The target is the epsilon chain of ATP synthase, a small subunit of the enzyme that makes ATP. The binder is a nanobody, and both chains are numbered sequentially.

Target sequence: MLKIKIITKNKTIESNLEANSIIMPTTLGPAGVLNNHDNMVILLNVGIAVVECVNEKRKYLIKNGVCKILNNSITLLCDNCETKEEINIKQAKMDKEKYQKEVDQININKDEYQKSYKKLEEAKFKIMMMEN

Starting nanobody: QVQLVESGGGLVQSGDSLRLSCTASGRISRFAILGWYRQAPGKRRELVADIILEDILEYADSVKGRFTISRDNTKDTVYLQMNSLKPEDTAVYYCNAMTVYSSVSYWGKGTQVTVSS

Modelled complex:
Amino acid sequence: MLKIKIITKNKTIESNLEANSIIMPTTLGPAGVLNNHDNMVILLNVGIAVVECVNEKRKYLIKNGVCKILNNSITLLCDNCETKEEINIKQAKMDKEKYQKEVDQININKDEYQKSYKKLEEAKFKIMMMEN
Amino acid sequence: QVQLVESGGGLVQSGDSLRLSCTASGRISRFAILGWYRQAPGKRRELVADIILEDILEYADSVKGRFTISRDNTKDTVYLQMNSLKPEDTAVYYCNAMTVYSSVSYWGKGTQVTVSS
Repeated sequence: MLKIKIITKNKTIESNLEANSIIMPTTLGPAGVLNNHDNMVILLNVGIAVVECVNEKRKYLIKNGVCKILNNSITLLCDNCETKEEINIKQAKMDKEKYQKEVDQININKDEYQKSYKKLEEAKFKIMMMEN
Repeated sequence: QVQLVESGGGLVQSGDSLRLSCTASGRISRFAILGWYRQAPGKRRELVADIILEDILEYADSVKGRFTISRDNTKDTVYLQMNSLKPEDTAVYYCNAMTVYSSVSYWGKGTQVTVSS
């Protein structure tokens, strides 16, 4: 079985989660890891990581980070990681509307656009997390 | 393709310090993870410390506060400063390097550290 650790700079989200598989948002698209995967370092993108445990699925909103795979040990080192219980859906819906308007501004500069687009993307994933 | 050569091991007394060096035959700035592992007799190889994406540090609980990992990109070298050494730190210490999206990880041949009572 996989041994999964999920940590951020501030806290440990999961210290030793046993799982059959994990699907992660990577910079190369969604990637799945099963038992006996090759050793690898993977760059994480914003999205939803899904861990298949024995009797349940657990979901984590990942912002950015790194995944280290070594001998069935998987360590996700994330800038931020949120569970379903940590998401404020009302705030996420308000954020989506706010940042959609900002992204749609005619004279928005490149830096402002990228900042607002990233926040819009995060808000959309938060809503997606809660709708499953 | 990249060779890692460890140095600085030896026999020391409990409470002493040692500094291990790992010199790469190529640029260490290309690696996403640079680290130190150790293997004591009859035990599995375990993480000691690593540097991830140049500035994220990870330490085994048993060495926190005593060991410090660092890197010098101009010398293509990774260091492990080991303070307050204990007999249980006795092991072969291995340098490790990994790149993103590659199944190849690089290992040195190891350097022996022996800490006597």

The site lies mostly on strands, where the target's hydrophobic Ile7, Met40 to Leu43, Val66, Leu70 and Leu77 are joined by polar Lys5, Lys68 and Thr75. Loops contribute Thr27, Leu28, Asp38 and Asn39. All structures and binding effects here are model predictions, and experiments might show otherwise. Each variant is compared with the reference, the best design up to that point.

## Variant 1

The starting nanobody has no reliable pose, so its residues have no known contacts. What happens with I56Y in CDR2, plus T99R and Y101N in CDR3?

The variant is more likely to bind, by the model, and becomes the reference. Tyr56 rests against the target's Ile7 and Leu77, while Arg99 only grazes Val41. Asn101 pairs backbone to backbone with Val41 and hydrogen-bonds to the backbone of Leu43. Hydrophobic packing and backbone pairing may together settle the pose, though no mutation can be credited alone.

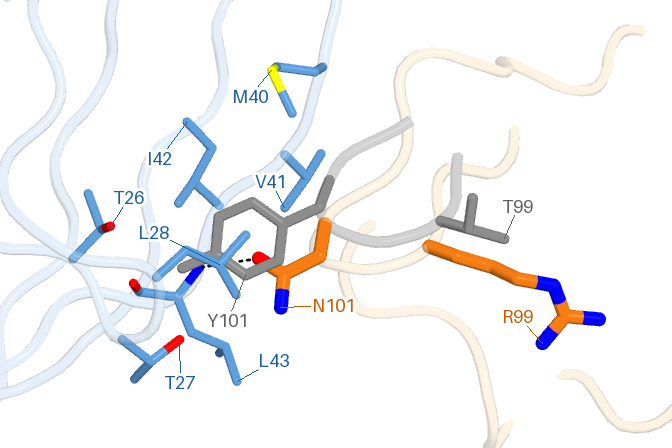
Y101N and T99R near the target's Thr27, Leu28, Val41 and Leu43, with old side chains gray, new ones orange and target residues blue. These views use one predicted model apiece and draw its polar contacts as dashes; the text counts only contacts that most of the models share.

## Variant 2

The binder's Ile52, in CDR2, lies against the target's Leu77. What does I52L do?

By the model, binding is about as likely as before, and the reference stands. Leu52 also meets Leu77, so either branching pattern seems to serve in this setting.

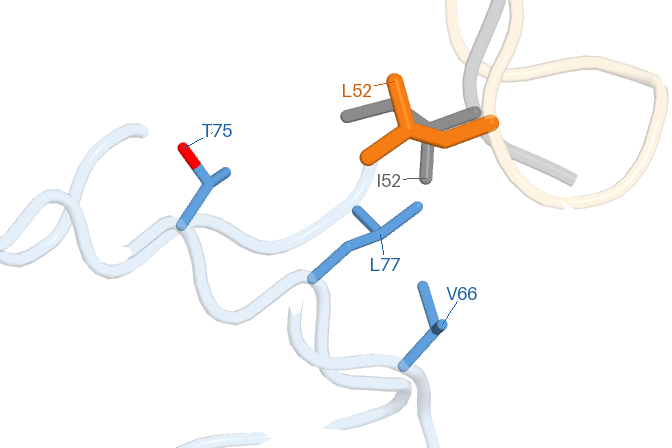
I52L with the target's Val66, Thr75 and Leu77.

## Variant 3

Next door in CDR2, Leu53 touches the target's Val66. How does L53P fare?

This variant is less likely to bind, by the model, and is dropped. No reliable pose remains. Proline restricts the backbone, lacks an amide hydrogen and has less reach than leucine, any of which could unsettle the loop.

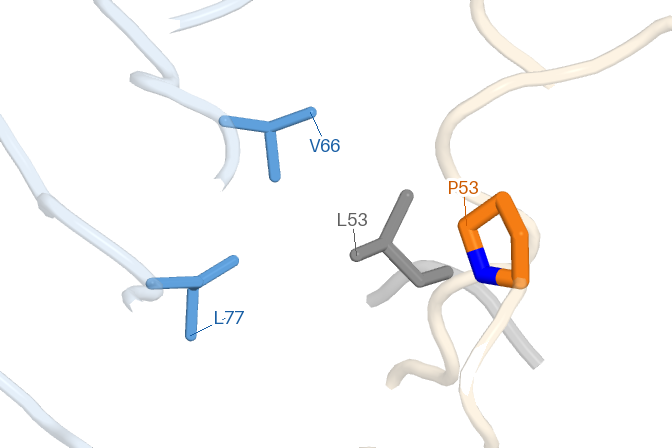
L53P with the target's Val66 and Leu77.

## Variant 4

Ile33 in CDR1 contacts the target's Val41 and Lys68, while Arg99 in CDR3 just brushes Val41. What follows from I33L and R99K together?

The model rates binding more likely, and both mutations enter the reference. Leu33 and Lys99 keep the same partners, but CDR2 shifts: Ile52 gains the target's Val66 and Lys68, Leu53 gains Leu43, and Tyr56 loses Ile7. The benefit may come from this repacking, though the two mutations are not separated here.

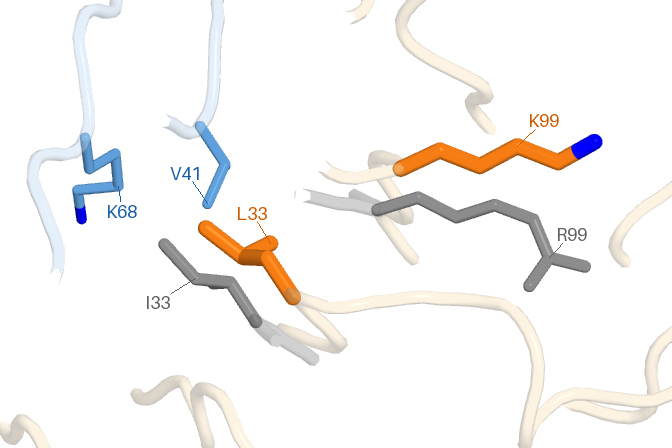
I33L and R99K with the target's Val41 and Lys68.

## Variant 5

Asp55 in CDR2 makes only glancing contact with the target's Lys9. Does D55Y change the prospects?

The modelled chance of binding stays about level, so Asp55 remains. Tyr55 lies along Lys9 and hydrogen-bonds to it. These contacts may merely offset the loss of a negative charge near the lysine.

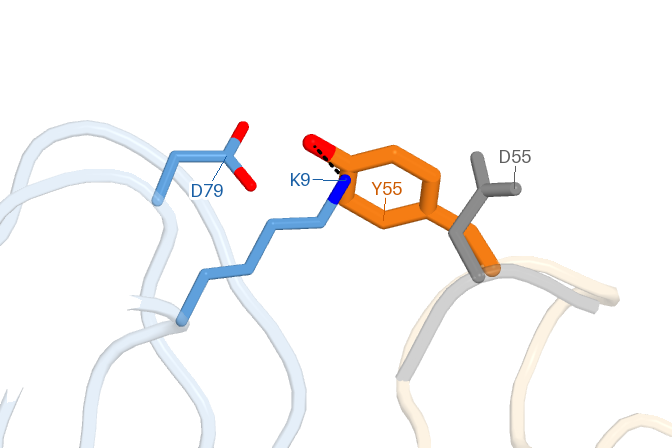
D55Y with the target's Lys9 and Asp79.

## Variant 6

The binder's Ile28, in CDR1, has no lasting contact with the target. What comes of I28L?

The variant is about as likely to bind, by the model, and is not kept. Leu28 also stays clear of the target, which probably explains the result. Elsewhere, Tyr56 picks up the target's Cys78 and Ile52 lets go of Lys68.

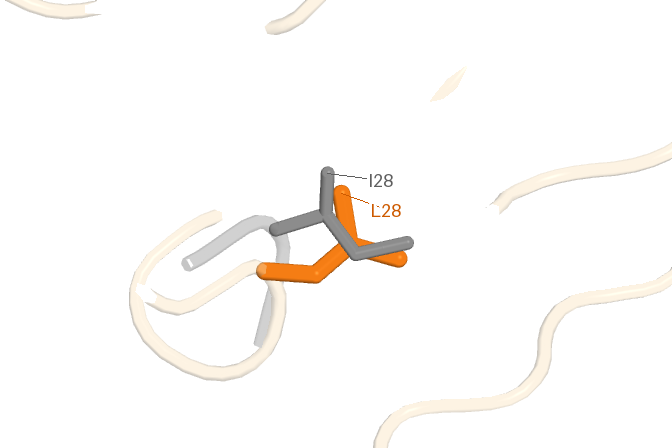
I28L, with no target residue close enough to be drawn.

## Variant 7

In the current reference, Ile52 sits against the target's Val66, Lys68 and Leu77. What does I52L do in this background?

It makes the nanobody far more likely to bind, by the model, and gives the new reference. Leu52 keeps the same partners. Tyr56 regains the target's Ile7, and Asn101 gains hydrogen bonds to Thr27 and the Leu43 backbone. Contacts lapse between the binder's Tyr37 and the target's Leu70, Leu53 and Leu43, and Tyr56 and Val66.

The same mutation was neutral before I33L and R99K, so its value appears to depend on its surroundings. Perhaps Leu52 and Leu33, which share the target's Lys68, fit together in a way that seats the other loops better.

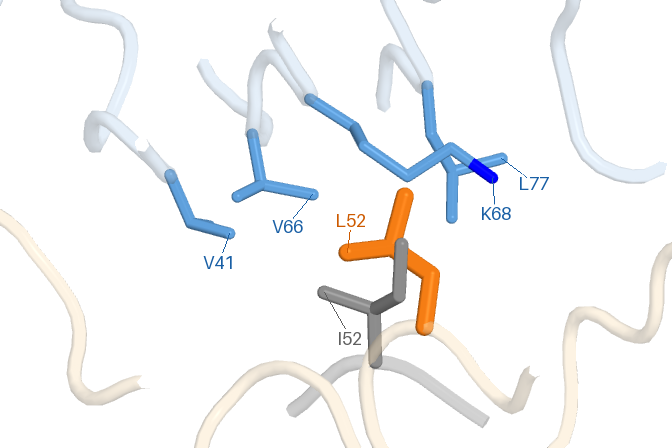
I52L with the target's Val41, Val66, Lys68 and Leu77.

## Variant 8

Ala32 in CDR1 touches the target's Val41, and Tyr56 touches Ile7 and Leu77. Asn101 rests on Leu28 and hydrogen-bonds to Thr27 and the backbones of Val41 and Leu43. How do A32M, Y56F and N101L fare together?

Binding becomes far less likely, by the model, and the reference holds. Met32 still meets Val41, as the binder's Met98 now does, and Phe56 adds Thr75. Leu101 keeps Leu28 and the Val41 pairing and adds Ile42, but loses the bonds to Thr27 and Leu43. Extra packing may not repay those polar bonds, although the other mutations could also contribute.

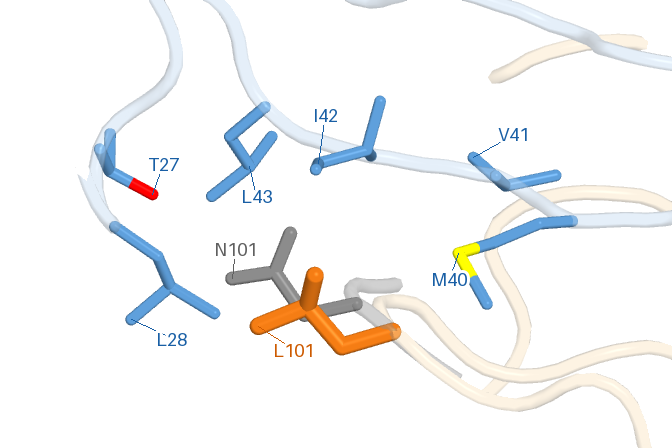
N101L with the target's Thr27, Leu28, Val41, Ile42 and Leu43.

## Variant 9

Glu58 in CDR2 forms salt bridges with the target's Lys5 and Lys68. What is the effect of E58Q?

The model finds this variant less likely to bind, so Glu58 stays. Gln58 hydrogen-bonds to Lys68 but loses Lys5, while Leu53 gains Leu77. Glutamine is close to glutamate in shape, which suggests that the negative charge is what counts.

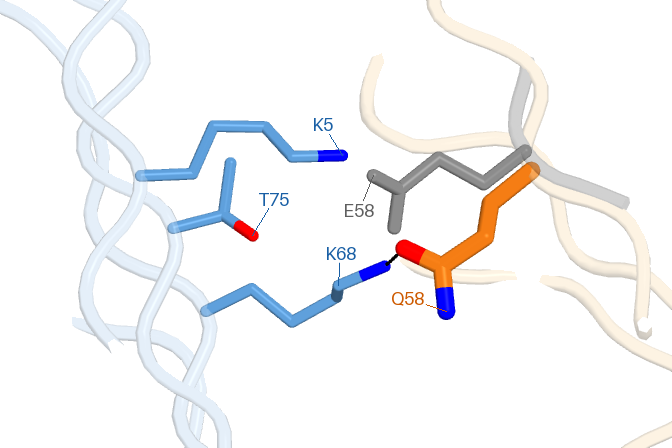
E58Q with the target's Lys5, Lys68 and Thr75.

## Variant 10

Leu33 lies against the target's Val41 and Lys68. What happens when L33I restores the starting residue?

By the model, the variant is far less likely to bind, and it is discarded. Ile33 keeps the same partners, but Ala32 loses Val41, and Leu52 loses Val66 and Lys68. New contacts do not compensate: Tyr37 with the target's Leu70, Leu53 with Leu77, and a salt bridge from Asp55 to Lys9. Isoleucine branches closer to the backbone and may displace its neighbours, supporting the idea that positions 33 and 52 cooperate.

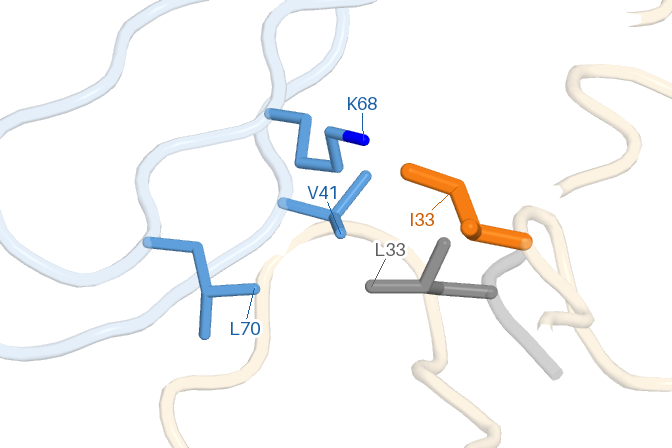
L33I with the target's Val41, Lys68 and Leu70.

## Variant 11

Leu33 contacts the target's Val41 and Lys68, Tyr56 covers Ile7 and Leu77, and Asn101 meets Thr27, Leu28, Val41 and Leu43. What if L33I, Y56I and N101Y return all three to their starting identities?

The predicted likelihood of binding falls sharply, and the reference is unchanged. The model can no longer place the nanobody with confidence. L33I alone was costly but left a pose, so Tyr56, Asn101 or both probably help anchor it.

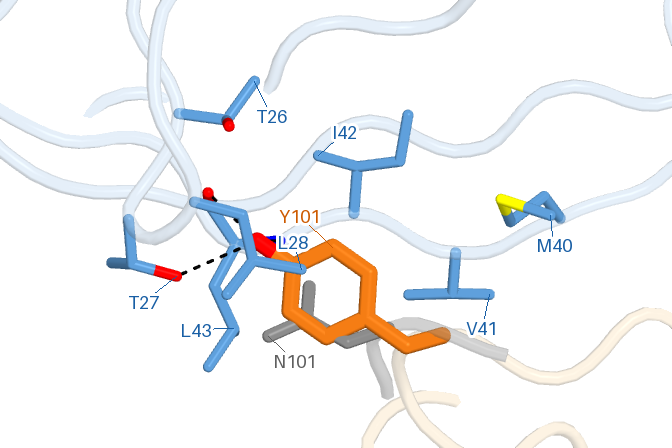
N101Y with the target's Thr27, Leu28, Val41 and Leu43.

## Variant 12

Leu53 rests on the target's Val66. How does L53I compare?

Binding is neither more nor less likely to any clear degree, by the model, and Leu53 is retained. Ile53 touches Val66 too, so this position seems less particular about branching than position 33.

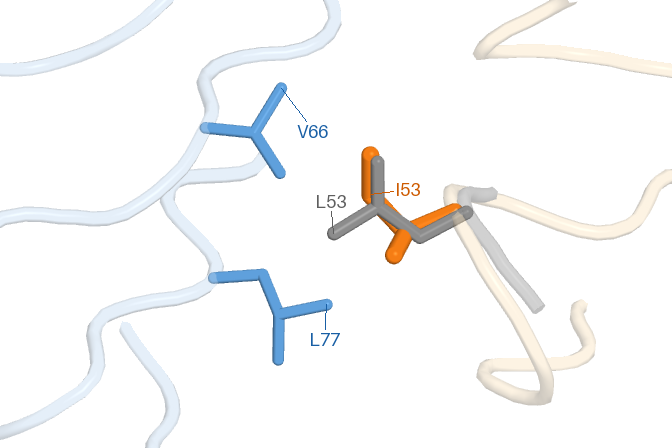
L53I with the target's Val66 and Leu77.

## Variant 13

Leu53 touches the target's Val66, and Glu58 pairs with Lys5 and Lys68. What do L53Y and E58K do together?

The model makes this variant far less likely to bind, and neither mutation is kept. Tyr53 still meets Val66, but Lys58 only skims Lys68 and Ser73. Tyr56 trades Leu77 for Thr75 and a hydrogen bond to Lys5, Leu52 loses Lys68, and Val100 gains Val41. Repulsion between lysines is a plausible cause, consistent with E58Q, though Tyr53 may share responsibility.

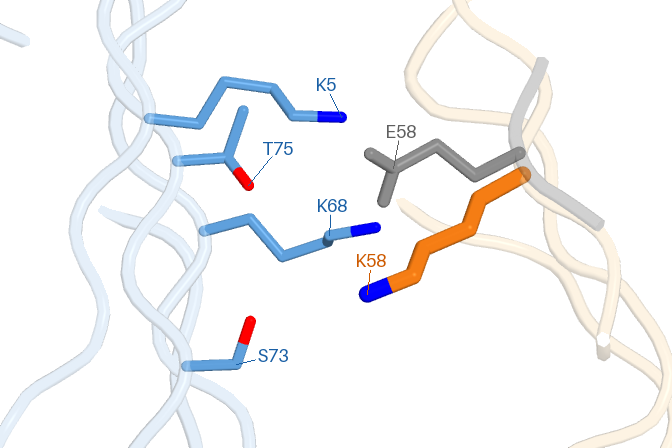
E58K with the target's Lys5, Lys68, Ser73 and Thr75.

## Variant 14

Asp50 in CDR2 makes a salt bridge with the target's Lys68. What follows from D50N?

The nanobody is far less likely to bind, by the model, so Asp50 stays. No dependable pose is found. Asparagine keeps the size but removes the charge, which may be needed to balance Lys68 as the binder's leucines close around it.

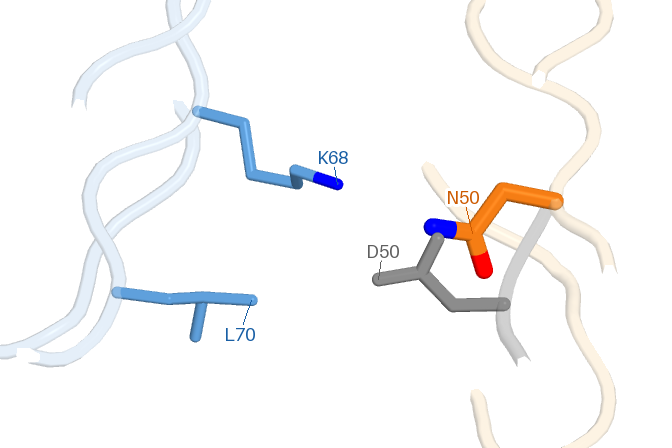
D50N with the target's Lys68 and Leu70.

## Variant 15

Leu33 meets the target's Val41 and Lys68, and Leu53 meets Val66. Asn101 touches Leu28 and bonds to Thr27, Val41 and Leu43. How do L33F, L53I and N101D fare?

Together they leave binding far less likely, by the model, and are set aside. Phe33 exchanges Val41 for Leu70, Leu52 picks up Val41, and Ile53 stays on Val66. Asp101 keeps its predecessor's contacts except the Thr27 bond. Since L53I alone was neutral, the likelier causes are the bulk of Phe33, the charge of Asp101, or both.

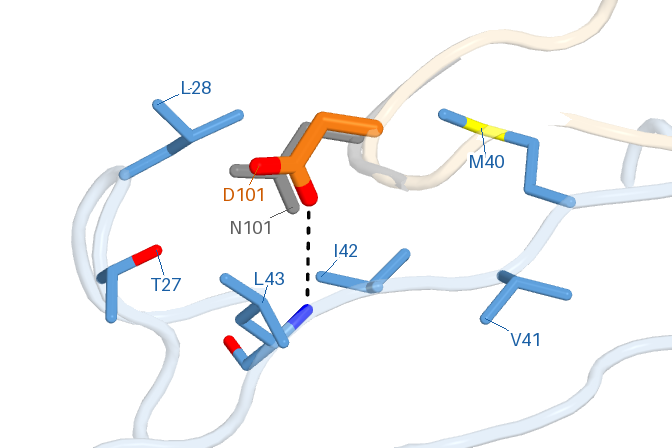
N101D with the target's Thr27, Leu28, Val41 and Leu43.

## What the predictions favor

The best design overall is variant 7, carrying I33L, I52L, I56Y, T99K and Y101N. By the model it is far more likely to bind than the start, with moderate confidence in its interface.

Final nanobody: QVQLVESGGGLVQSGDSLRLSCTASGRISRFALLGWYRQAPGKRRELVADILLEDYLEYADSVKGRFTISRDNTKDTVYLQMNSLKPEDTAVYYCNAMKVNSSVSYWGKGTQVTVSS

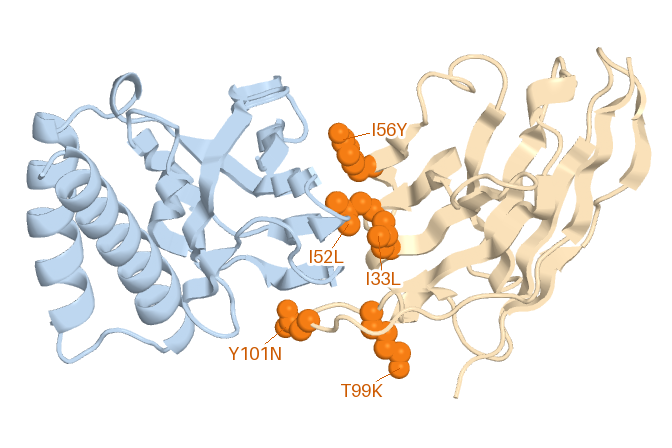
The whole final complex, with the target pale blue, the binder pale orange and side chains that differ from the start as orange spheres.

The predictions favor a binder that meets the target's lysines with acids: Asp50 for Lys68, and Glu58 for Lys5 and Lys68. They favor leucine at both 33 and 52, covering the target's Val41, Val66, Leu77 and the stalk of Lys68, with either leucine or isoleucine at 53.

Support is less direct for Tyr56 over the target's Ile7 and Leu77, and for small, neutral, polar Asn101 beside Thr27 and the Val41 to Leu43 backbone, since neither was changed alone. The same holds for Ala32 against Val41. The binder's Met98, on Asn39 and Met40, and Val100, on Ile42 and Leu43, add packing but were never varied.

The changes to avoid, by these predictions, are loss of the negative charge at 50 or 58, isoleucine at 33 and proline at 53. Lysine at 58, phenylalanine at 33 and replacements for Asn101 are also suspect, though tested only in combinations.